# Supplementary Note: Sequential Replacements in an Antibody Fv Modelled against an AF1514 Family Protein

The target is a bacterial AF1514 family protein. Residues are numbered sequentially along each chain as shown.

Target: MQNILVSITGTELDFDSARGMAFSLAEKGNKDTSLVAWHDGIKQKHSPCCVRCELGGRPGWEVYGENHQGRLMIIFNDRQYVFIHT

Starting Fv, heavy then light chain, the first reference: VH: QVQLVQSGAEVKKPGASVKVSCKASGYTFTSRNMHWVRQAPGQGLEWMGETNPKTGETTYNEKFKGKATMTRDTSTSTAYMELSSLRSEDTAVYYCTIFTNEDDPKDYWGQGTLVTVSS VL: DIVMTQTPLSLSVTPGQPASISCRSSQSVQDIDGENFLEWYLQKPGQSPKLLIYKASERASGVPDRFSGSGSGTGFTLKISRVEAEDVGVYYCFQGFESPLTFGGGTKLEIK

A model of the two together, with the target as the first chain:
Amino acid sequence: MQNILVSITGTELDFDSARGMAFSLAEKGNKDTSLVAWHDGIKQKHSPCCVRCELGGRPGWEVYGENHQGRLMIIFNDRQYVFIHT
Amino acid sequence: QVQLVQSGAEVKKPGASVKVSCKASGYTFTSRNMHWVRQAPGQGLEWMGETNPKTGETTYNEKFKGKATMTRDTSTSTAYMELSSLRSEDTAVYYCTIFTNEDDPKDYWGQGTLVTVSS
Amino acid sequence: DIVMTQTPLSLSVTPGQPASISCRSSQSVQDIDGENFLEWYLQKPGQSPKLLIYKASERASGVPDRFSGSGSGTGFTLKISRVEAEDVGVYYCFQGFESPLTFGGGTKLEIK
């Protein structure tokens, strides 16, 4: 799974904007891209939880994404938002 | 064999705090997140949050931010949940629990800790 | 937050008769691969909850085959083909798809 790091400064980044940027980036390599997993570090929410796929202290959503067709992990502002796409 | 053993029942006055412990054995403590679930008398189950015992990172249900503080001590394989500024509606049984492998799932629950808040 | 709505709130069942409990989620709990992050738990009187069903339809180890789960997306059903005295307690559905993790309000099963 390839990591893309995005640093955004000068404006306040929200979840919906980050999600849209992640989709645009992922679409370049796969026009049929789908969001597999996400993490919102501000609201402390994520999907899927996959509480049974947690491994060695790694979050379940991250492990899930690696094991369920995750191609790109797009990381905004030091894990403020994370999106895993096909 | 996996066990989660919780600290005993507590009776507290409003405004106090309480720290519930959950001692884990029979598995690698840092391999699974510790979850906390509450159950008010005669009520249903409510997920409070989870702690990654390897890093100490915690994800709270927003409802309990500021009320609950979840920590752990890896040297004793013990998770903790502290409730602050106790009110009568905090009276509940508090469970710790872990989830296992998605291929043959089993969950292990502590026995529950009754916290009673009365004036 | 995904709201889990259970019906009925309670059941009173003659031993040997079937029982059916419904759970509906406010959003889909099905992932891209079609897996449903839906579980069923039984809490017997005075006990901690115990897992019955995971992935909407898979029985946990040691759970009798009279328990079955079905459904997908937003609508799920737990069925007990023949209720026994040991089945008394409160049944909860649970979604593990989106944080915060949420339970249904519970369905109390009693024998009459």

Structures and effects alike are computed, the effects by comparing how a structure prediction model rates each interface; nothing here is measured, and whether any variant really binds is unknown.

## Variant 1: heavy P105R

This variant replaces heavy Pro105, in the third heavy-chain loop (CDR-H3), with arginine. The replacement is predicted to leave the stability of the complex essentially unchanged, and the reference stands. In the reference, heavy Pro105 packs against target Arg52. Heavy Arg105 makes no lasting contact with the target, possibly because its positive charge is poorly matched to the like-charged target Arg52. Elsewhere, light Glu98 now packs against target Ser47, and light Ser99 bonds to the backbone of target His46.

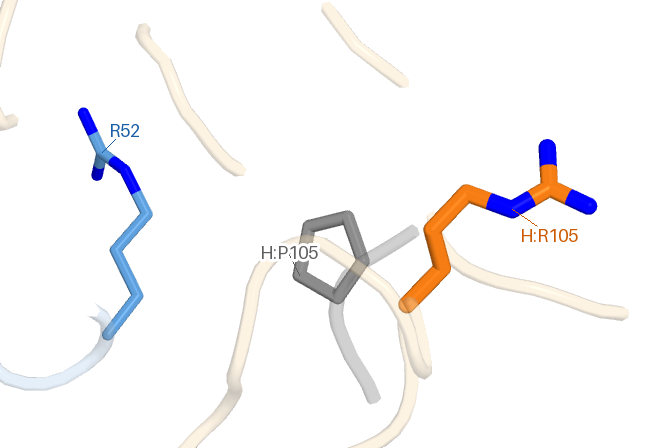
Close-up of heavy P105R beside target Arg52, with the old side chain in gray, the new one in orange and the target in blue. Dashes in these pictures mark polar contacts in a single prediction; the text counts only contacts that most of the models share.

## Variant 2: heavy N33Y

Here heavy Asn33, in the first heavy-chain loop (CDR-H1), becomes tyrosine. The change is computed to be neutral, so it is not carried forward. Heavy Asn33 packs against target Glu54; the larger heavy Tyr33 instead reaches target Leu55 and Pro59. Around it, heavy Glu50 gives up its close approach to the like-charged target Glu54 and hydrogen-bonds to target His46. Heavy Asn52, however, no longer packs on target Gly57, nor light Phe37 on target Cys50. These gains and losses may roughly cancel.

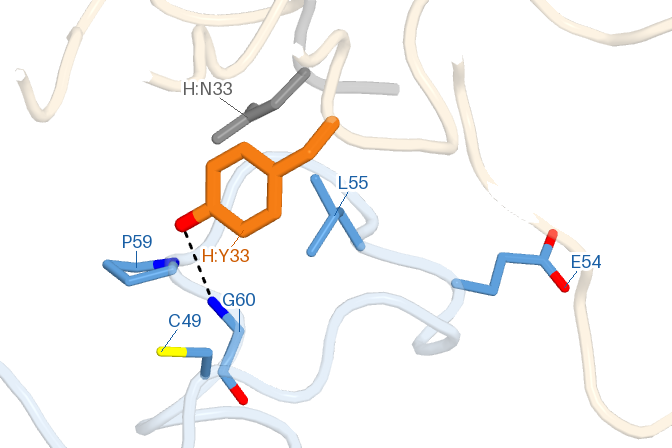
Close-up of heavy N33Y with target Cys49, Glu54, Leu55, Pro59 and Gly60.

## Variant 3: heavy T100V, E102D and P105A with light D33Y

Four replacements come together: T100V, E102D and P105A in CDR-H3, and D33Y in the first light-chain loop (CDR-L1). As a set they are predicted neither to stabilize nor to destabilize the complex, and the reference is kept. Heavy Thr100 bonds to target Arg52 through its backbone, whereas heavy Val100 packs against that residue. Heavy Asp102 exchanges the backbone pairing of heavy Glu102 for a salt bridge with target Arg52, still packing there, while heavy Ala105 loses the contact made by proline. Light Asp33 only grazes target Tyr64, His68 and Gln69; light Tyr33 packs on the last two and hydrogen-bonds to the backbone of target His68. The aromatic ring probably offers more packing surface than aspartate, but its separate effect cannot be read from this set.

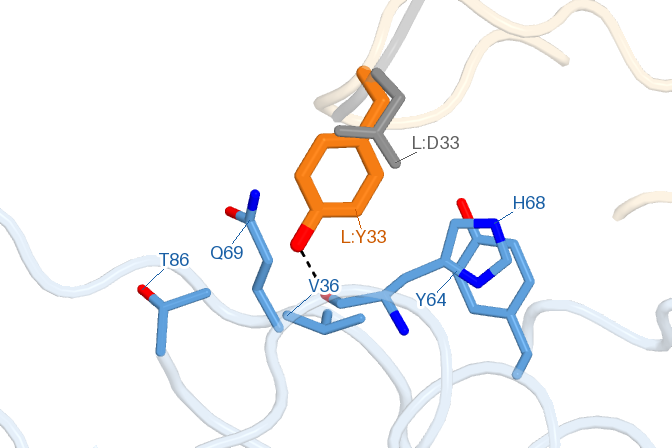
Close-up of light D33Y with target Val36, Tyr64, His68, Gln69 and Thr86.

## Variant 4: light L101F

In the third light-chain loop (CDR-L3), light Leu101 is replaced by phenylalanine. This is predicted to destabilize the complex, and the variant is set aside. Light Leu101 packs against target Cys49. The model does not place light Phe101 with any certainty, so its contacts cannot be read. A plausible reason for the loss is size: the bulkier ring may not fit where leucine does.

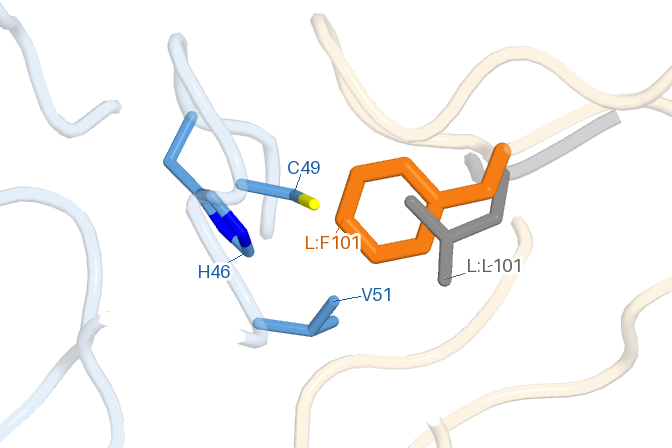
Close-up of light L101F with target His46, Cys49 and Val51.

## Variant 5: heavy R32L and E102F with light I32V and F37M

This variant combines R32L in CDR-H1 and E102F in CDR-H3 with two CDR-L1 replacements, I32V and F37M. Together they make no appreciable predicted difference, and the reference remains in place. Heavy Arg32 hydrogen-bonds to the backbone of target Glu54, an interaction that heavy Leu32 has no polar group to make; it merely brushes target Cys53 and Glu54. Heavy Phe102 keeps its packing on target Arg52 but not the backbone pairing. Light Val32 packs on target Val36 and Tyr64, where isoleucine made only slight contact with target Ser34 and Tyr64. Light Met37 loses the packing of phenylalanine on target Pro48, Cys50 and Tyr64. New backbone bonds from heavy Ser31 to target Leu55 and from heavy Lys106 to target Arg52 accompany these losses, and the separate effects stay unresolved.

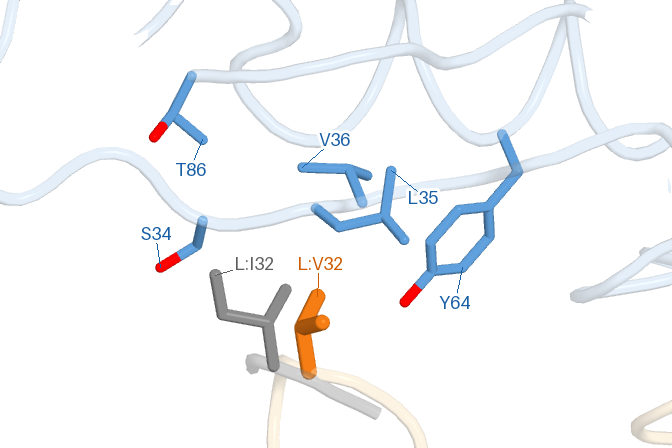
Close-up of light I32V with target Ser34, Leu35, Val36, Tyr64 and Thr86.

## Variant 6: heavy N33F and E102D

Two heavy-chain replacements are paired, N33F in CDR-H1 and E102D in CDR-H3. The pair is computed to be neither favorable nor unfavorable, and neither replacement is retained. Heavy Phe33 makes no lasting contact, whereas heavy Asn33 packs on target Glu54; a nonpolar ring has little to offer a charged carboxylate. Heavy Asp102 makes only marginal contact with target Arg52, giving up the packing and backbone pairing of glutamate. Light Glu98 gains packing on target Ser47, and light Ser99 gains a bond to the backbone of target His46.

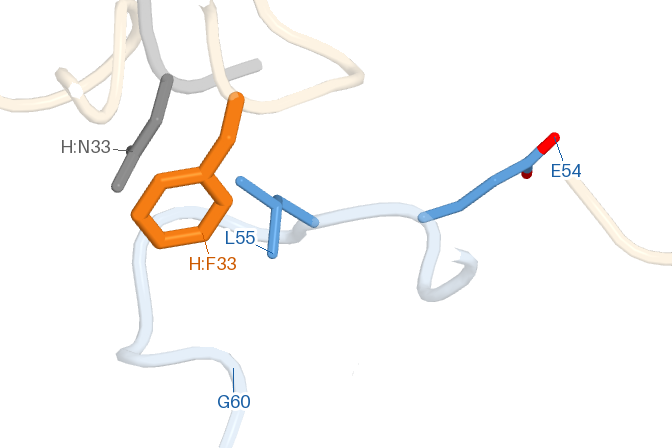
Close-up of heavy N33F with target Glu54, Leu55 and Gly60.

## Variant 7: heavy F99Y

Heavy Phe99, in CDR-H3, is replaced by tyrosine. The replacement is predicted to stabilize the complex, and this variant becomes the reference. Both side chains pack on target Val51 and Arg52, so the aromatic contact is preserved. Tyrosine adds a polar hydroxyl, which may suit a site that includes a charged arginine, although no new bond from heavy Tyr99 appears. Nearby, heavy Arg32 now bonds to the backbone of target Arg52, heavy Ser31 pairs with the backbone of target Leu55, and heavy Asn33 moves its packing from target Glu54 to Leu55. The close approach of heavy Glu50 to target Glu54 disappears, as does the bond from heavy Asn52 to the backbone of target Gly57.

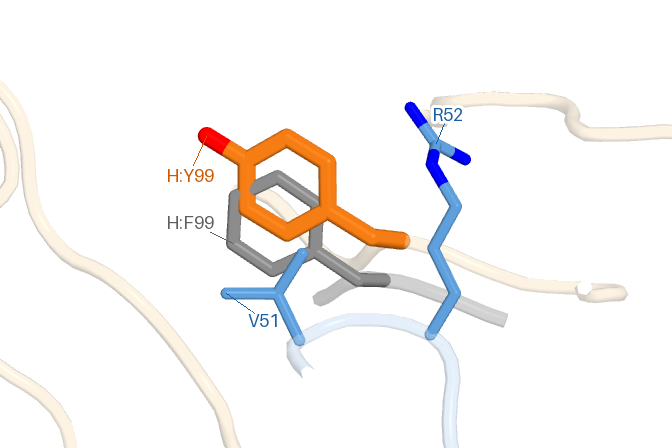
Close-up of heavy F99Y with target Val51 and Arg52.

## Variant 8: light D33F

Light Asp33, in CDR-L1, becomes phenylalanine. This single replacement is computed to be favorable and is carried forward into a new reference. Light Asp33 hydrogen-bonds to target Gln69. Light Phe33 gives up that bond and packs across target Val36, His68 and Gln69, which suggests that broad nonpolar contact is worth more here than one polar interaction. The cost elsewhere is the packing of heavy Lys65 on target Gln44 and of light Asp31 on target Tyr64.

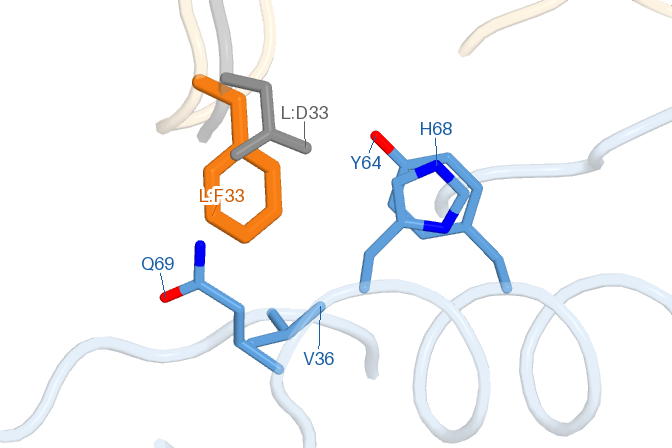
Close-up of light D33F with target Val36, Tyr64, His68 and Gln69.

## Variant 9: heavy S31E with light S99R

Replacement S31E in CDR-H1 is tested alongside S99R in CDR-L3. No clear change in stability is predicted, and the reference is unchanged. Heavy Ser31 packs on target Glu54 and pairs with the backbone of Leu55; heavy Glu31 packs on Leu55 and pairs with the backbone of Gly56. Light Ser99 is closely engaged with target His46 through packing and several hydrogen bonds. Light Arg99 keeps one bond to that histidine, packs on target Cys49 and forms a salt bridge with target Glu54, as opposite charges allow. That new attraction may be offset by the contacts given up around target His46.

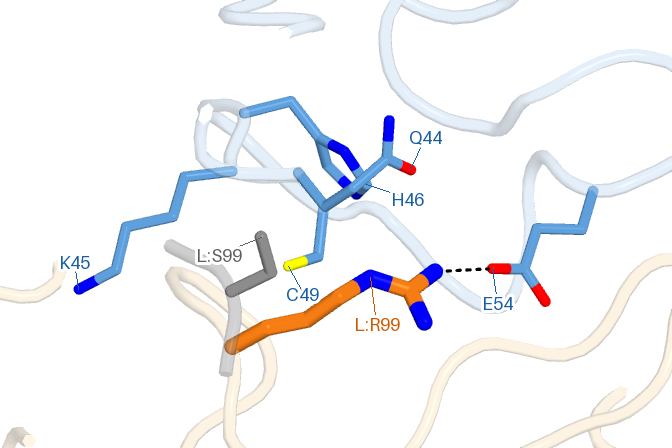
Close-up of light S99R with target Gln44, Lys45, His46, Cys49 and Glu54.

## Variant 10: heavy K54Y and T55N

Two neighbors in the second heavy-chain loop (CDR-H2) change together, K54Y and T55N. The pair is predicted to stabilize the complex and is carried forward. Heavy Lys54 and heavy Tyr54 both pack on target Gly57; heavy Thr55 packs there too, but heavy Asn55 only skims it. The aromatic face of tyrosine may suit this glycine surface better than a flexible charged chain, though the pair does not show which replacement matters.

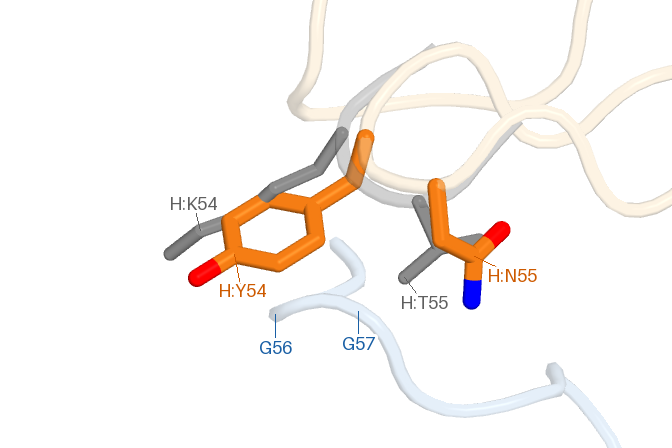
Close-up of heavy K54Y and T55N with target Gly56 and Gly57.

## Variant 11: light D31S

Light Asp31, in CDR-L1, is replaced by serine. The complex is predicted to be destabilized, so aspartate stays in the reference. Both side chains hydrogen-bond to target Tyr64, and light Phe33 even gains packing on that tyrosine, while light Ile32 loses its packing on target Ser34. Serine lacks the negative charge of aspartate, but the contacts do not show why that would matter, and the result remains largely unexplained.

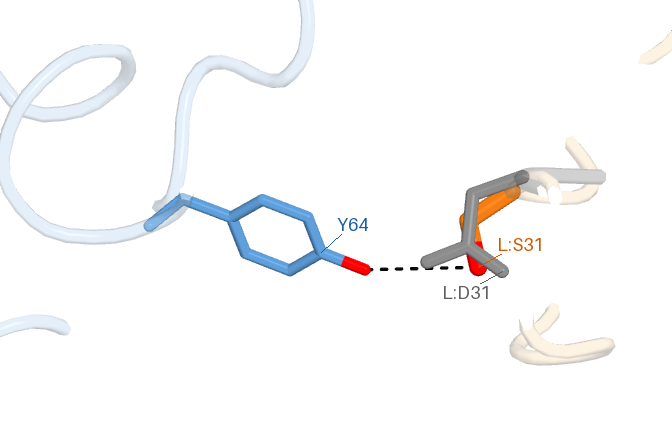
Close-up of light D31S with target Tyr64.

## Variant 12: heavy P105Q and K106Q

Adjacent CDR-H3 residues are both replaced by glutamine, P105Q and K106Q. The pair is computed to be strongly unfavorable, and the reference is retained. Heavy Gln105 loses the packing of proline on target Arg52, yet P105R loses the same contact without a predicted penalty. Heavy Gln106 keeps the backbone bond of lysine to target Arg52. In CDR-H1, heavy Ser31 and Arg32 lose their bonds to the backbones of target Leu55 and Arg52, and heavy Glu50 again sits near the like-charged target Glu54. That repulsion may contribute, but the contacts do not account for so large an effect or assign it to either glutamine.

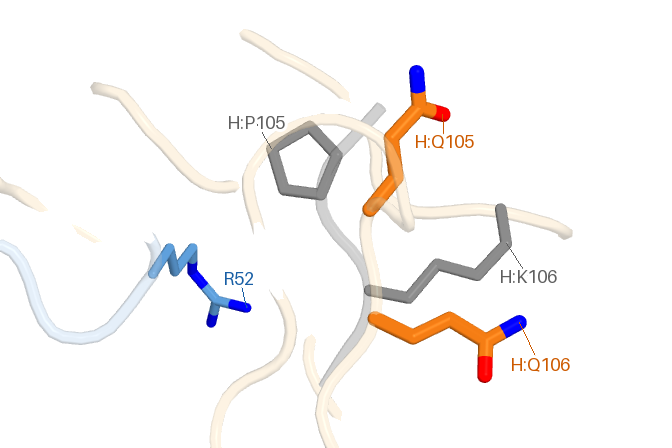
Close-up of heavy K106Q and P105Q with target Arg52.

## Variant 13: light P100I

Light Pro100, in CDR-L3, becomes isoleucine. The replacement is predicted to destabilize the complex and is not adopted. Light Pro100 lies at the fringe of target Lys45, and light Ile100 makes no lasting contact. The more telling change is next door, where light Glu98 loses its salt bridge with target Lys45; losing that attraction between opposite charges may explain part of the result. Heavy Glu50 also returns to the vicinity of target Glu54.

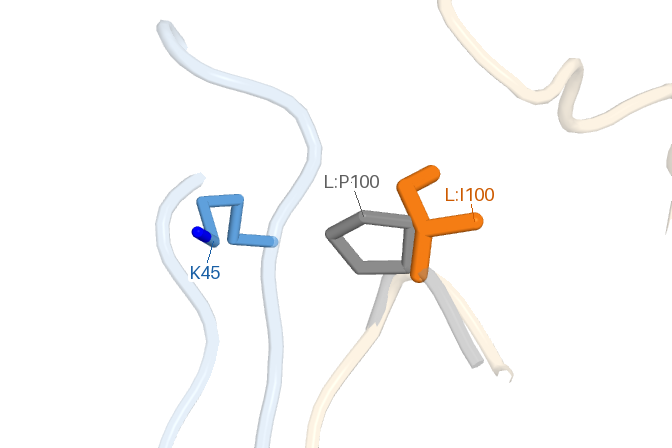
Close-up of light P100I with target Lys45.

## Variant 14: heavy N33Y, N101D and P105A with light L101I

This set joins N33Y in CDR-H1, N101D and P105A in CDR-H3, and L101I in CDR-L3. The combination is computed to be favorable and becomes the reference. Heavy Asn33 packs on target Leu55; heavy Tyr33 packs on both Leu55 and Gly60 and hydrogen-bonds to the backbone of Gly60. The other three largely preserve what was there: heavy Asp101 stays at the margin of target Arg52, heavy Ala105 packs on that arginine as proline did, and light Ile101 still packs on target Cys49 and Val51. The larger, partly polar tyrosine is therefore a reasonable candidate for the gain, but N33Y alone is neutral in the starting Fv, and the set does not isolate it.

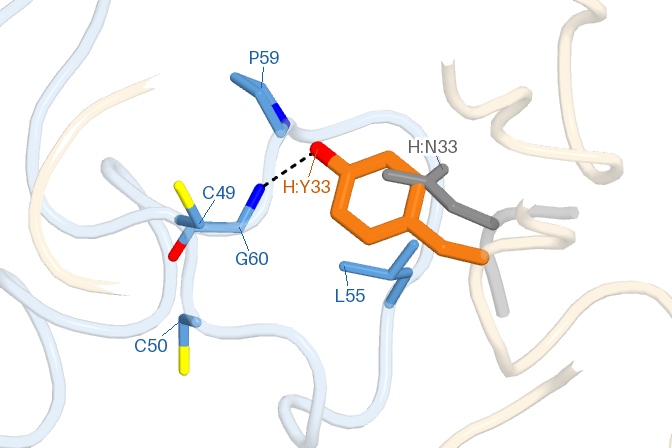
Close-up of heavy N33Y with target Cys49, Cys50, Leu55, Pro59 and Gly60.

## Variant 15: light I32V

Light Ile32, in CDR-L1, is shortened to valine. Predicted stability is essentially the same, and isoleucine is kept. Either residue packs on target Ser34. The two side chains are similar in size and both nonpolar, which fits the lack of any clear effect.

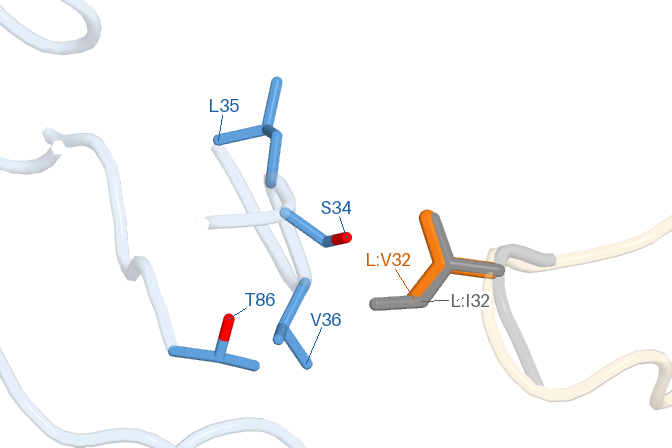
Close-up of light I32V with target Ser34, Leu35, Val36 and Thr86.

## Variant 16: heavy E50D with light F33Y

The replacements are E50D in CDR-H2 and F33Y in CDR-L1. The pair is predicted to be neutral and is not carried forward. Heavy Glu50 has only a passing contact with target His46, which the shorter heavy Asp50 lacks. Light Phe33 packs on target Val36, His68 and Gln69; light Tyr33 retains only the His68 packing but hydrogen-bonds to the backbone of that residue. The polar gain may compensate for the lost nonpolar contact.

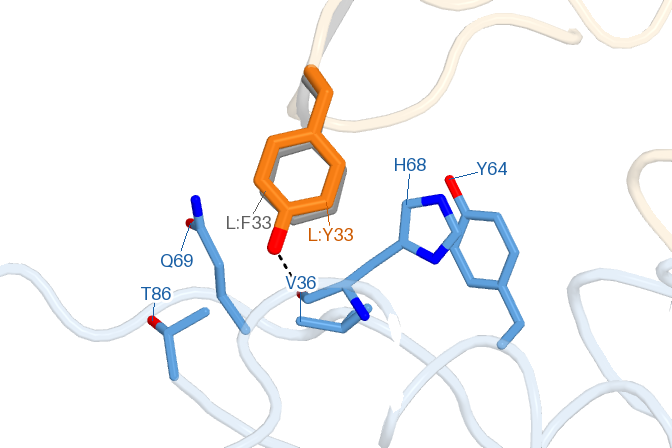
Close-up of light F33Y with target Val36, Tyr64, His68, Gln69 and Thr86.

## Variant 17: heavy E102D

Heavy Glu102, in CDR-H3, is replaced by aspartate alone. The effect is computed to be negligible, and glutamate remains in the reference. Heavy Glu102 packs on target Arg52, while the shorter heavy Asp102 makes no lasting contact. Heavy Asp101 takes up packing on the same arginine, which may compensate, although light Ile101 loses its contact with target Val51.

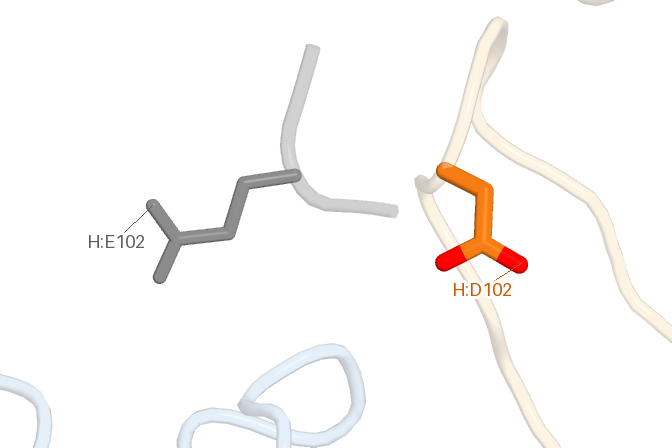
Close-up of heavy E102D, with the old binder laid onto the new pose and no target residue close enough to be drawn.

## Variant 18: heavy N55G

Heavy Asn55, in CDR-H2, is reduced to glycine. Stability is predicted to hold steady, and asparagine is retained. Heavy Asn55 only skims target Gly57, and heavy Gly55 makes no lasting contact. With so little contact to lose, a neutral result is unsurprising.

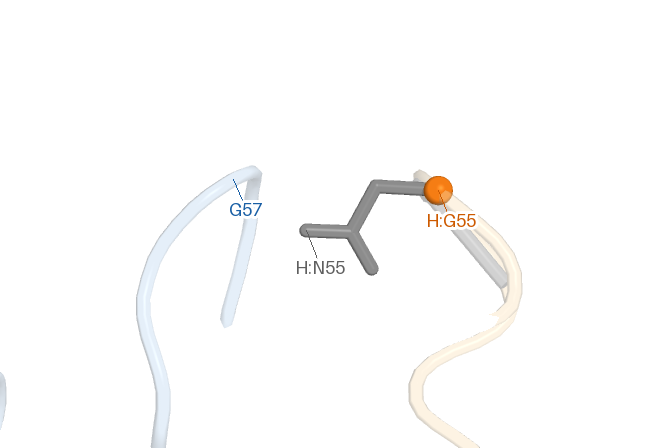
Close-up of heavy N55G with target Gly57.

## The best design

The best design is the reference set by variant 14. It carries heavy N33Y, K54Y, T55N, F99Y, N101D and P105A, and light D33F and L101I. Its complex is predicted to be far more stable than that of the starting Fv.

Best Fv, heavy then light chain: VH: QVQLVQSGAEVKKPGASVKVSCKASGYTFTSRYMHWVRQAPGQGLEWMGETNPYNGETTYNEKFKGKATMTRDTSTSTAYMELSSLRSEDTAVYYCTIYTDEDDAKDYWGQGTLVTVSS VL: DIVMTQTPLSLSVTPGQPASISCRSSQSVQDIFGENFLEWYLQKPGQSPKLLIYKASERASGVPDRFSGSGSGTGFTLKISRVEAEDVGVYYCFQGFESPITFGGGTKLEIK

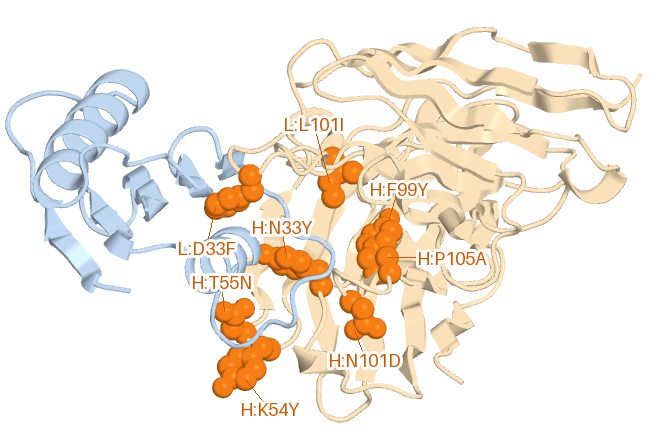
The whole complex, with the target in pale blue, the binder in pale orange and the side chains that differ from the start shown as orange spheres.

## What this target wants from a binder

The predictions favor aromatic side chains at a few positions. Heavy 99 has the clearest case for tyrosine, packing on target Val51 and Arg52. Light 33 favors phenylalanine over aspartate, against target Val36, His68 and Gln69; tyrosine there looks tolerable, though it is tested only in combinations. Tyrosine at heavy 54, over target Gly56 and Gly57, and at heavy 33, near Leu55 and Gly60, appears in favorable sets, but neither earns sole credit.

Charge should complement the target. Light Asp1 and Glu98 form salt bridges with target Lys45, and light Glu39 does so with target Arg52. Aspartate is preferred to serine at light 31, for reasons the contacts leave open. Acidic groups crowding target Glu54 are best avoided on general grounds.

In CDR-L3, light 101 favors a compact nonpolar residue: leucine serves, isoleucine is accepted within a favorable set, and phenylalanine is predicted to be harmful. Proline is preferred to isoleucine at light 100. The paired glutamines at heavy 105 and 106 are the combination most clearly to avoid, though their separate effects are unknown. By contrast, heavy 102 and light 32 appear tolerant, as does heavy 55 once tyrosine occupies heavy 54, so changes there are expected to matter less.